# Nanobody substitutions against the methyltransferase Erm

The target was the 23S ribosomal RNA methyltransferase Erm from Amycolatopsis.

Target sequence: MRTQRPGRHELGQNFLIDRNTIETVVKLVAATGGPIIEFGTGDGALTWALERLGRPLTGIEIDARHAARLARRVRASTEIITADYLRFPLPKTPHVLVGNLPFHLTTATLRHVLAAPGWTDAVLLVQWEVARRRAGVGGATMMTAQWWPWFDFRLAGRVPATAFRPKPGVDGGLLTMTRRERPLVEAADLQRYQDFVRRVFTRPGKEVVPKRLTAHQWAEAFRLRRGNPVRARGVSSNRTGRRR

Starting nanobody, numbered sequentially along the chain: EVQLVESGGGLVQPGGSLRLSCAASGRTSSIRDMAWFRQAPGQEREFVAGIILSIGTMLYADSVRGRFTNSRDNSKNTLYLQMNSLRAEDTAVYYCAASSSKSLGDYTSADNFDYWGQGTLVTVSS

Backbone model:
Amino acid sequence: MRTQRPGRHELGQNFLIDRNTIETVVKLVAATGGPIIEFGTGDGALTWALERLGRPLTGIEIDARHAARLARRVRASTEIITADYLRFPLPKTPHVLVGNLPFHLTTATLRHVLAAPGWTDAVLLVQWEVARRRAGVGGATMMTAQWWPWFDFRLAGRVPATAFRPKPGVDGGLLTMTRRERPLVEAADLQRYQDFVRRVFTRPGKEVVPKRLTAHQWAEAFRLRRGNPVRARGVSSNRTGRRR
Amino acid sequence: EVQLVESGGGLVQPGGSLRLSCAASGRTSSIRDMAWFRQAPGQEREFVAGIILSIGTMLYADSVRGRFTNSRDNSKNTLYLQMNSLRAEDTAVYYCAASSSKSLGDYTSADNFDYWGQGTLVTVSS
């Protein structure tokens, strides 16, 4: 009748069992600095591997039994918090996010992370096609284009479904997200820029293929339509240095 | 062994402000999490605000969000609670709590905190 205990698929975590995939995630995180927050520790396969980096590590795990068992086995520098990471406030200070995400929560997780101000890098294991779309492979979606001025999205690899237990119905993908040190659009323009992107996706001109624009092309398109660009081009520049 | 001492309580009019302090001493390097709880007469002790020290995450009960602000002085092992726009229902004894456990369960449950102060009374009355 009702699910007494939602399956691990329905709680969303397929546990990562493949050693090569774990090592790839650790290498990606090793290239970053600062405290690490892991979403959904599960049995701790990634947790223990991440501990070898010697950085402060906080795991967020919704299953209290998994959290308690893992906490007894982690180093003193590691803390495990029983919580739903989608409802857990992320710190405003610099940190790195890592997660083997429940595949059905991927969109909600990405919205949560993209809105949070403190993280510098995220290494996320999501559904393959989501990782591709977010990274702009085969053309950017509206969501990718709306956030591209502030984040660099990259596809770091494909992960076969056999790397997980229980096996999901689709392959995974490794998505990295890096907060740009120099955003392509001013933070004050966030709403205006995202509205611009939505308008272009909804009513593209005949010459515009929104999915083919790059992050820099989106930012430039926004700047050119802002204000009175024809007159601004002919008169002055606030920058006397190079334009590239 | 951790000792917690609260201060800053008192009588204040509705709409007023108070700032509570919680000074930690002893084996303070073992503290991982700190929180404020409050208890009004005849009621259960309830979570007000907290901090996960390792990541600096600030936590608030819905009843105080936007009015109360947690902060910490890194050099003094002191947790502060700035309470603004105080209401009669904020009247309670306020307790500082700390946990040294590697596993923080439900942070709104007093059962997950190992160390407690003696409390400081806050009275909001015209």
């Amino acid at each position: 009748m009702r699910t007494q205990r939602p399956g691990r698929h329905e709680l969303g975590q397929n546990f990562l069992i493949d050693r090569n995939t774990i090592e790839t995630v650790v290498k990606l995180v090793a290239a970053t600095g600062g405290p690490i927050i892991e979403f959904g520790t599960g049995d701790g396969a990634l947790t223990w591997a991440l501990e070898r980096l010697g950085r402060p590590l906080t795991g967020i795990e919704i299953d209290a039994r998994h959290a308690a068992r893992l906490a007894r086995r982690v180093r003193a520098s590691t803390e495990i918090i029983t919580a739903d990471y989608l409802r857990f406030p992320l710190p405003k200070t610099p940190h790195v996010l890592v997660g083997n995400l429940p595949f059905h929560l991927t969109t909600a997780t990405l919205r949560h992370v993209l809105a949070a101000p403190g993280w510098t890098d995220a290494v996320l294991l999501v559904q393959w096609e989501v990782a591709r779309r977010r990274a702009g492979v085969g053309g950017a979606t509206m969501m990718t284009a709306q956030w591209w001025p502030w984040f660099d999205f990259r596809l770091a690899g494909r992960v076969p479904a056999t790397a997980f237990r229980p096996k999901p119905g689709v392959d995974g993908g490794l998505l990295t997200m890096t907060r740009r040190e120099r955003p392509l659009v001013e933070a004050a323009d966030l709403q205006r820029y995202q509205d611009f992107v939505r308008r272009v996706f909804t009513r593209p001109g005949k010459e515009v293929v929104p999915k083919r624009l790059t992050a820099h092309q989106w930012a430039e398109a926004f700047r050119l339509r802002r204000g009175n660009p024809v007159r601004a081009r002919g008169v002055s520049s606030n920058r006397t240095g190079r334009r590239r | 062994e951790v000792q917690l001492v609260e201060s800053g309580g008192g009588l204040v009019q509705p709409g007023g402000s108070l700032r509570l302090s919680c000074a930690a001493s002893g084996r303070t390097s073992s503290i991982r999490d700190m929180a404020w709880f409050r208890q009004a007469p005849g009621q259960e002790r309830e979570f007000v605000a907290g901090i996960i020290l390792s990541i600096g995450t600030m936590l608030y009960a819905d009843s105080v969000r936007g009015r109360f602000t947690n902060s910490r002085d890194n050099s003094k092992n002191t947790l502060y609670l700035q309470m603004n726009s105080l209401r009669a229902e904020d009247t309670a004894v306020y307790y500082c709590a700390a946990s040294s456990s590697k596993s923080l369960g439900d942070y709104t449950s007093a059962d997950n905190f190992d160390y407690w102060g003696q409390g400081t009374l806050v009275t909001v009355s015209s």

All structures and outcomes below were computed, and none was measured in a laboratory.

## Candidate 1

Three CDR3 residues changed: Ser103 to Glu, Leu104 to Tyr and Gly105 to Ser. Leu104 had formed backbone-to-backbone hydrogen bonds with target Ile80 and Thr82, while both neighbors only grazed the target. The candidate was predicted to bind far more weakly. No reliable placement emerged; the bulkier side chains may have disturbed the backbone pairing.

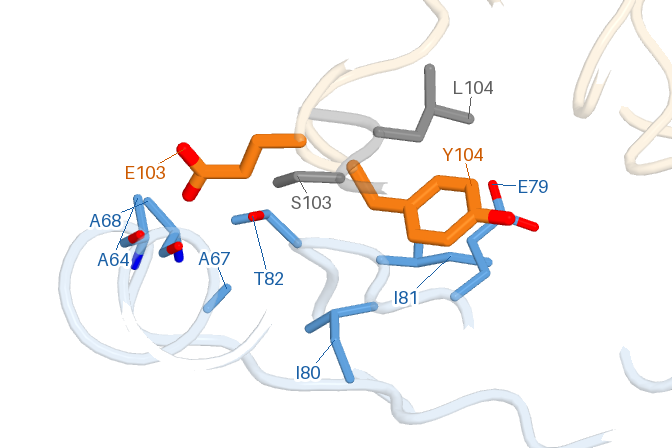
Leu104 to Tyr and Ser103 to Glu, overlaid on the parent pose near target Ala67, Ala68, Ile80 and Thr82, with old side chains gray, new ones orange and target residues blue. In every panel, a dashed line is a polar contact in that particular model; the text counts only contacts that most of the models share.

## Candidate 2

The substitutions were Ile52 to Arg, Ser54 to Gln and Lys102 to Arg. In CDR2, Ile52 had rested against target Ile81, and Ser54 had hydrogen-bonded to Thr58 and Glu79. Lys102 had bonded to the target backbone at Ala71, Val74 and Ile80. The calculation strongly disfavored this set. Its binding geometry was uncertain, possibly because Arg52 brought charge to a hydrophobic contact.

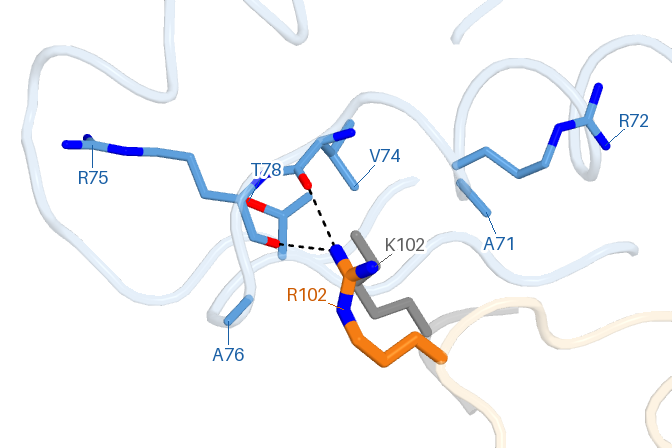
Lys102 to Arg near target Ala71, Val74 and Ala76.

## Candidate 3

Leu59 to Asn altered a contact with target Pro89, and Leu104 to Ile altered the residue paired with Ile80 and Thr82. Together they were expected to hurt greatly. The model found no dependable complex. Asparagine is a poor hydrophobic partner for proline, and isoleucine branches close to the backbone, so either could have been responsible.

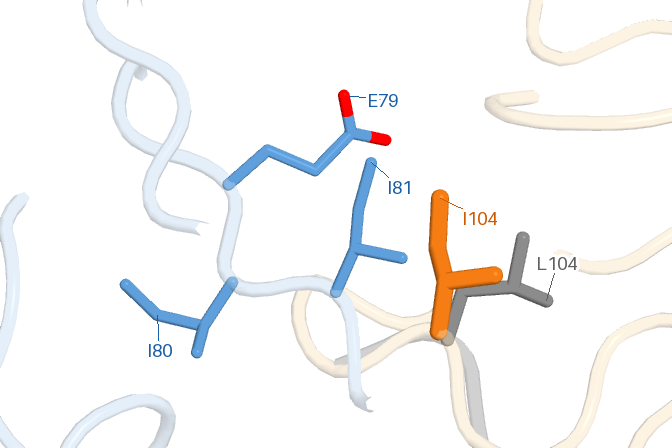
Leu104 to Ile beside target Glu79, Ile80 and Ile81.

## Candidate 4

Arg32 to Tyr, in CDR1, accompanied Leu59 to Val and Leu104 to Phe. Arg32 had hydrogen-bonded to the backbone of target Ala76; the leucines had met Pro89 and the Ile80–Thr82 strand, respectively. This combination was predicted to be highly deleterious. Its contacts could not be assigned, although tyrosine may have failed to reproduce the arginine's bond.

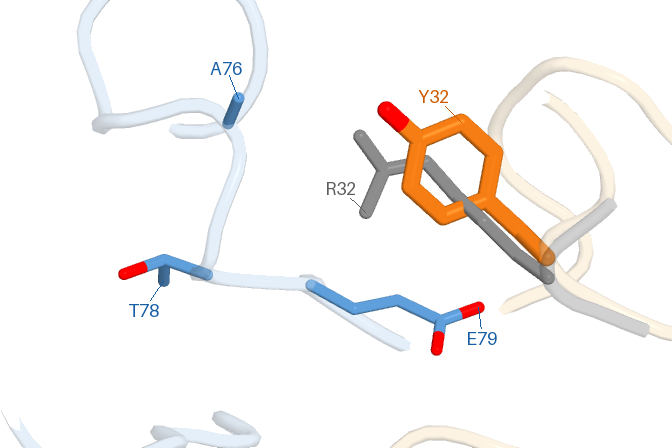
Arg32 to Tyr, overlaid on the parent pose near target Ala76 and Glu79.

## Candidate 5

Ile55 to Phe was combined with Leu104 to Lys and Gly105 to Ser. Ile55 had nestled among target Ile37, Thr58, Phe88 and Pro91, while the other two lay by Thr82. The substitutions were predicted to diminish binding sharply. No trustworthy arrangement resulted, perhaps because the ring crowded that patch or the lysine's charge was poorly accommodated.

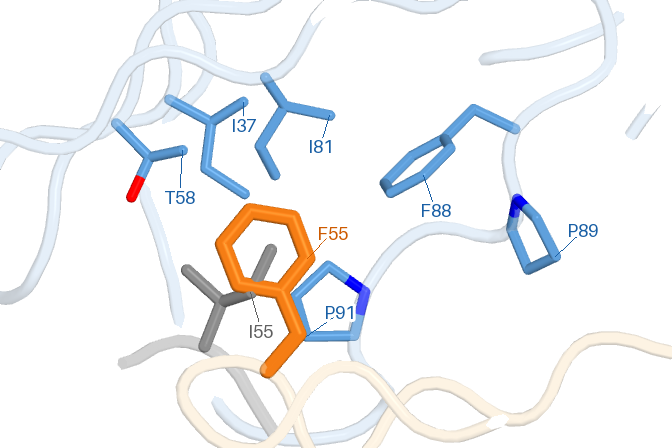
Ile55 to Phe among target Ile37, Thr58, Phe88 and Pro91.

## Candidate 6

This candidate carried Thr57 to Pro, Ser103 to Ala and Leu104 to Arg. Thr57 had leaned on target Phe88 and Pro89 and hydrogen-bonded to the Pro89 backbone; the other two belonged to the stretch alongside Ile80. Much weaker binding was predicted. The nanobody's position was unresolved. Proline cannot donate a hydrogen bond and may also have distorted CDR2.

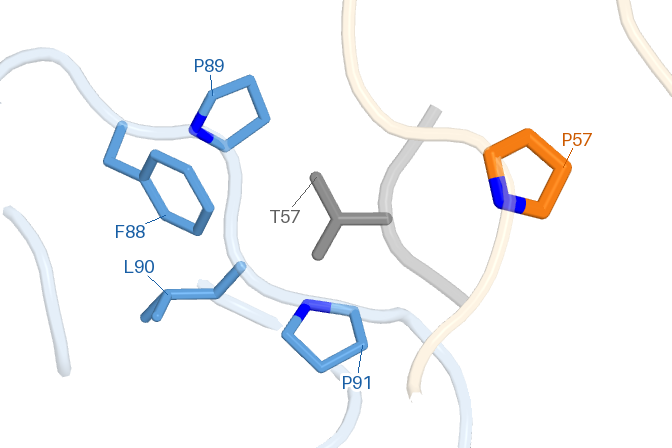
Thr57 to Pro, overlaid on the parent pose near target Phe88 and Pro89.

## Candidate 7

Ile55 to Ala and Thr57 to His changed two residues that had both contacted target Phe88. The pair was heavily disfavored by the calculation. Without a credible complex, the cause remained tentative: alanine offers less hydrophobic surface, and a polar imidazole may have suited the patch poorly.

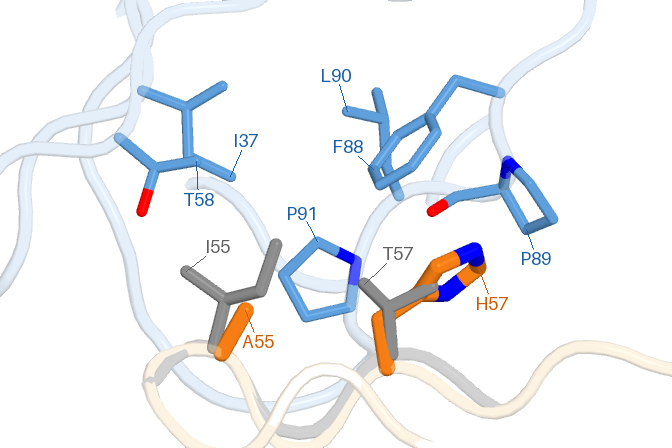
Thr57 to His and Ile55 to Ala, overlaid on the parent pose near target Ile37, Phe88 and Pro91.

## Candidate 8

Ser101 to Tyr replaced a residue that skimmed target Glu79, and Lys102 to Trp replaced one bonded to Ala71, Val74 and Ile80. These were expected to hurt considerably. The model could not settle on a placement. Tryptophan lacks lysine's flexible, amine-tipped chain, and two adjacent rings may have been too bulky.

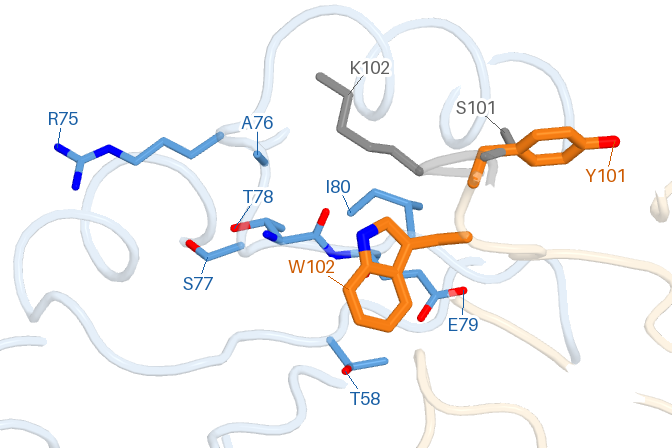
Lys102 to Trp and Ser101 to Tyr, overlaid on the parent pose along target Arg75 to Ile80.

## Candidate 9

Arg32 to Tyr, Ile55 to Val and Ser101 to His affected contacts with target Ala76, the Ile37 patch and Glu79, respectively. The set was predicted to diminish binding severely. The complex was again ill-defined. Valine's shorter reach might have contributed, but so might either other substitution. The starting nanobody remained the parent sequence.

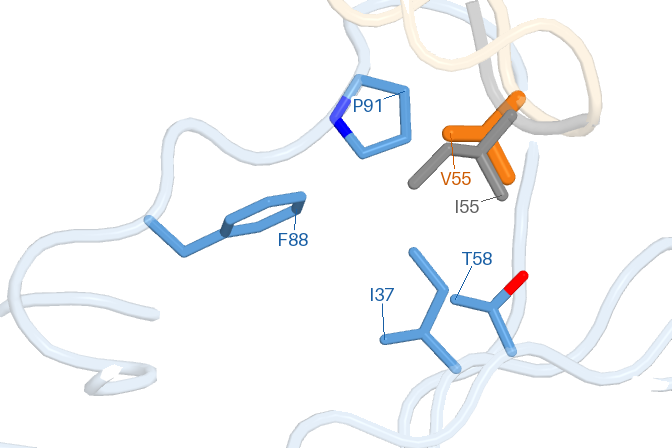
Ile55 to Val, overlaid on the parent pose near target Ile37, Phe88 and Pro91.

## Candidate 10

The substitutions were Thr57 to Leu, Ser103 to Tyr and Gly105 to Asn. Thr57 had contacted target Phe88 and Pro89, Ser103 had brushed Ile80 and the helix bearing Ala67, Ala68 and Ala71, and Gly105 had grazed Thr82. This candidate was predicted to bind far more tightly and became the parent sequence.

Leu57 gave up the hydrogen bond but covered target Phe88, Pro89, Leu90 and Pro91. Tyr103 lay against the three alanines and hydrogen-bonded to Thr82, whereas Asn105 remained peripheral. Nanobody Leu104 and Tyr107 gained packing with Ile81 and Phe88, respectively, while Ile55 lost its packing with Phe88 and Lys102 with Ala71. Fuller coverage of two nonpolar surfaces probably explained the gain, though no substitution was isolated.

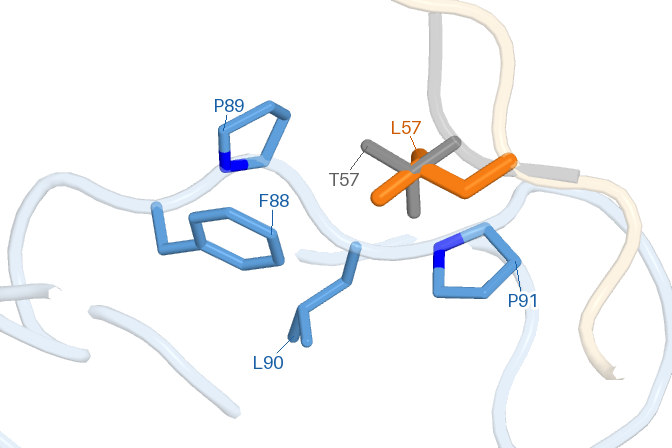
Thr57 to Leu beside target Phe88, Pro89, Leu90 and Pro91.

## Candidate 11

Ser54 to Ala came with Asp106 to Thr and Asp114 to Glu. In the new parent, Ser54 only skimmed target Pro35, Pro56, Thr58 and Glu79; Asp106 brushed Thr82, and Asp114 had no persistent contact. The set was predicted to be beneficial and was carried forward. Ala54 grazed just the prolines, and the other contacts were unchanged, leaving the gain without a clear structural explanation.

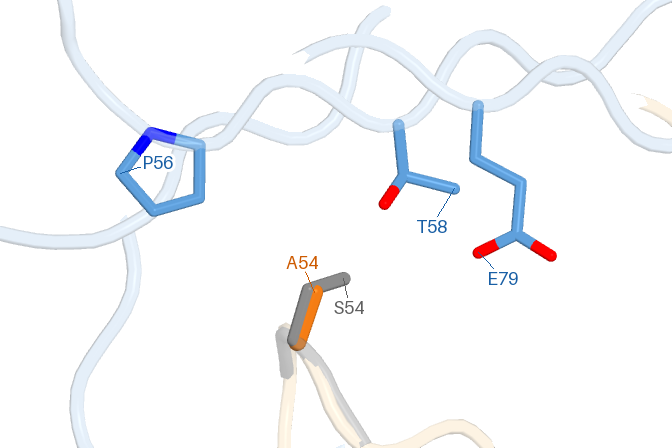
Ser54 to Ala near target Pro56, Thr58 and Glu79.

## Candidate 12

Ala54 to Met and Thr106 to His replaced residues in light contact with the target, the first at Pro35 and Pro56, the second at Thr82. The pair was predicted to boost binding and entered the parent sequence. Met54 settled against target Pro56 and Ser77, and His106 formed a backbone-to-backbone hydrogen bond with Thr82. Methionine's reach and the extended pairing plausibly outweighed the loss of Lys102's bond to target Ala71.

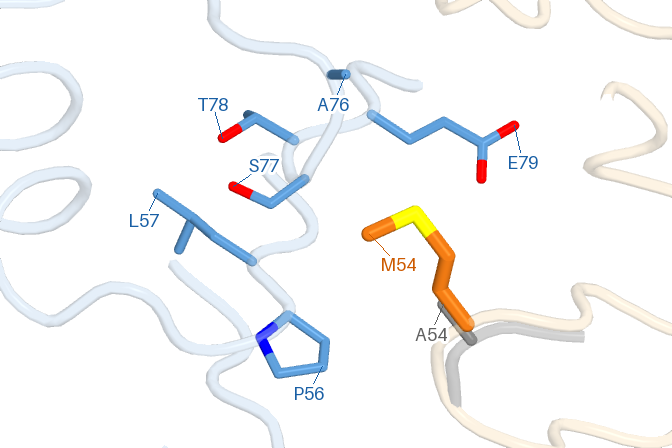
Ala54 to Met near target Pro56, Ser77 and Glu79.

## Candidate 13

Gly56 to Val, Leu57 to Ile and Lys102 to Glu were introduced together. Gly56 had no lasting contact, Leu57 covered target Phe88 to Pro91, and Lys102 bonded to Val74 and Ile80. The calculation strongly disfavored them. No convincing complex formed. Branched side chains may have strained CDR2, and glutamate's carboxylate cannot donate a hydrogen bond to a backbone carbonyl.

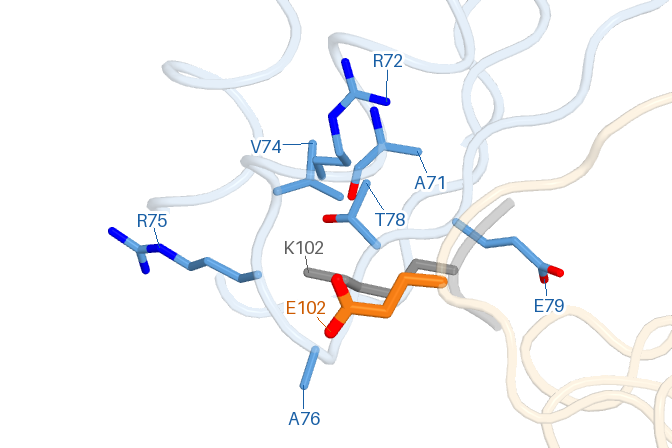
Lys102 to Glu, overlaid on the parent pose near target Ala71, Val74 and Glu79.

## Candidate 14

Tyr103 to Ser was joined by Asn105 to Leu and His106 to Glu. Tyr103 had covered the target's helical alanines and, like His106, bonded to Thr82; Asn105 had brushed Ala64 and Thr82. The candidate was predicted to bind much more weakly. All three replacements only grazed the target, so the lost ring packing and both lost hydrogen bonds were the likely causes.

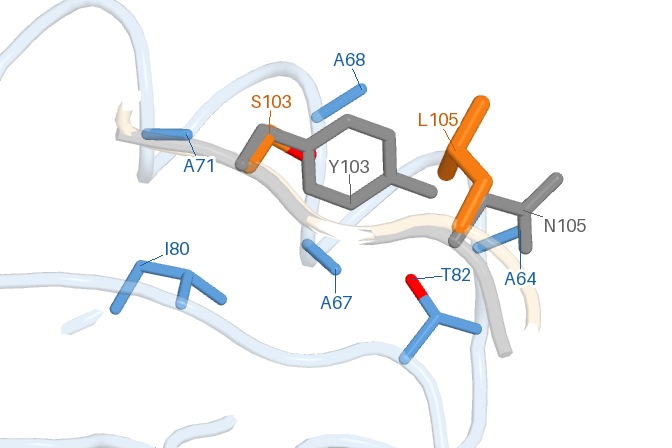
Tyr103 to Ser and Asn105 to Leu near target Ala64, Ala67, Ala68, Ala71 and Thr82.

## The final design

Candidate 12 was best overall, with a confidently modelled interface and far tighter predicted binding than the start. It carried Met54, Leu57, Tyr103, Asn105, His106 and Glu114.

Final sequence: EVQLVESGGGLVQPGGSLRLSCAASGRTSSIRDMAWFRQAPGQEREFVAGIILMIGLMLYADSVRGRFTNSRDNSKNTLYLQMNSLRAEDTAVYYCAASSSKYLNHYTSADNFEYWGQGTLVTVSS

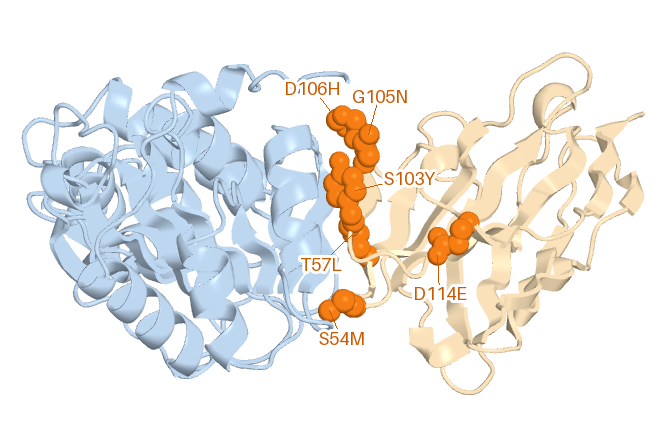
The final complex, with the target pale blue, the nanobody pale orange and side chains differing from the start as orange spheres.

## What the predictions favored

The calculations favored CDR3 backbone pairing with target Ile80 and Thr82 through Lys102, Leu104 and His106, with an aromatic hydrogen-bonding side chain, Tyr103, over the helical alanines. In CDR2 they favored flexible or aliphatic hydrophobic residues: Met54 against target Pro56, Ile55 against Ile37 and Pro91, Leu57 across Phe88 to Pro91, and Leu59 against Pro89. Nanobody Tyr107 added contact with Phe88, and long, positively charged Arg32 and Lys102 reached the target backbone at Ala76 and Val74.

Every candidate replacing Arg32, Ile55, Leu59, Lys102 or Leu104 was disfavored, even when the replacement was similar. So were those with Pro, His or Ile at nanobody position 57, or Glu or Ala at 103, or a return to Ser there. Because substitutions always came in groups, these were cautions about combinations, and none established an individual residue's effect.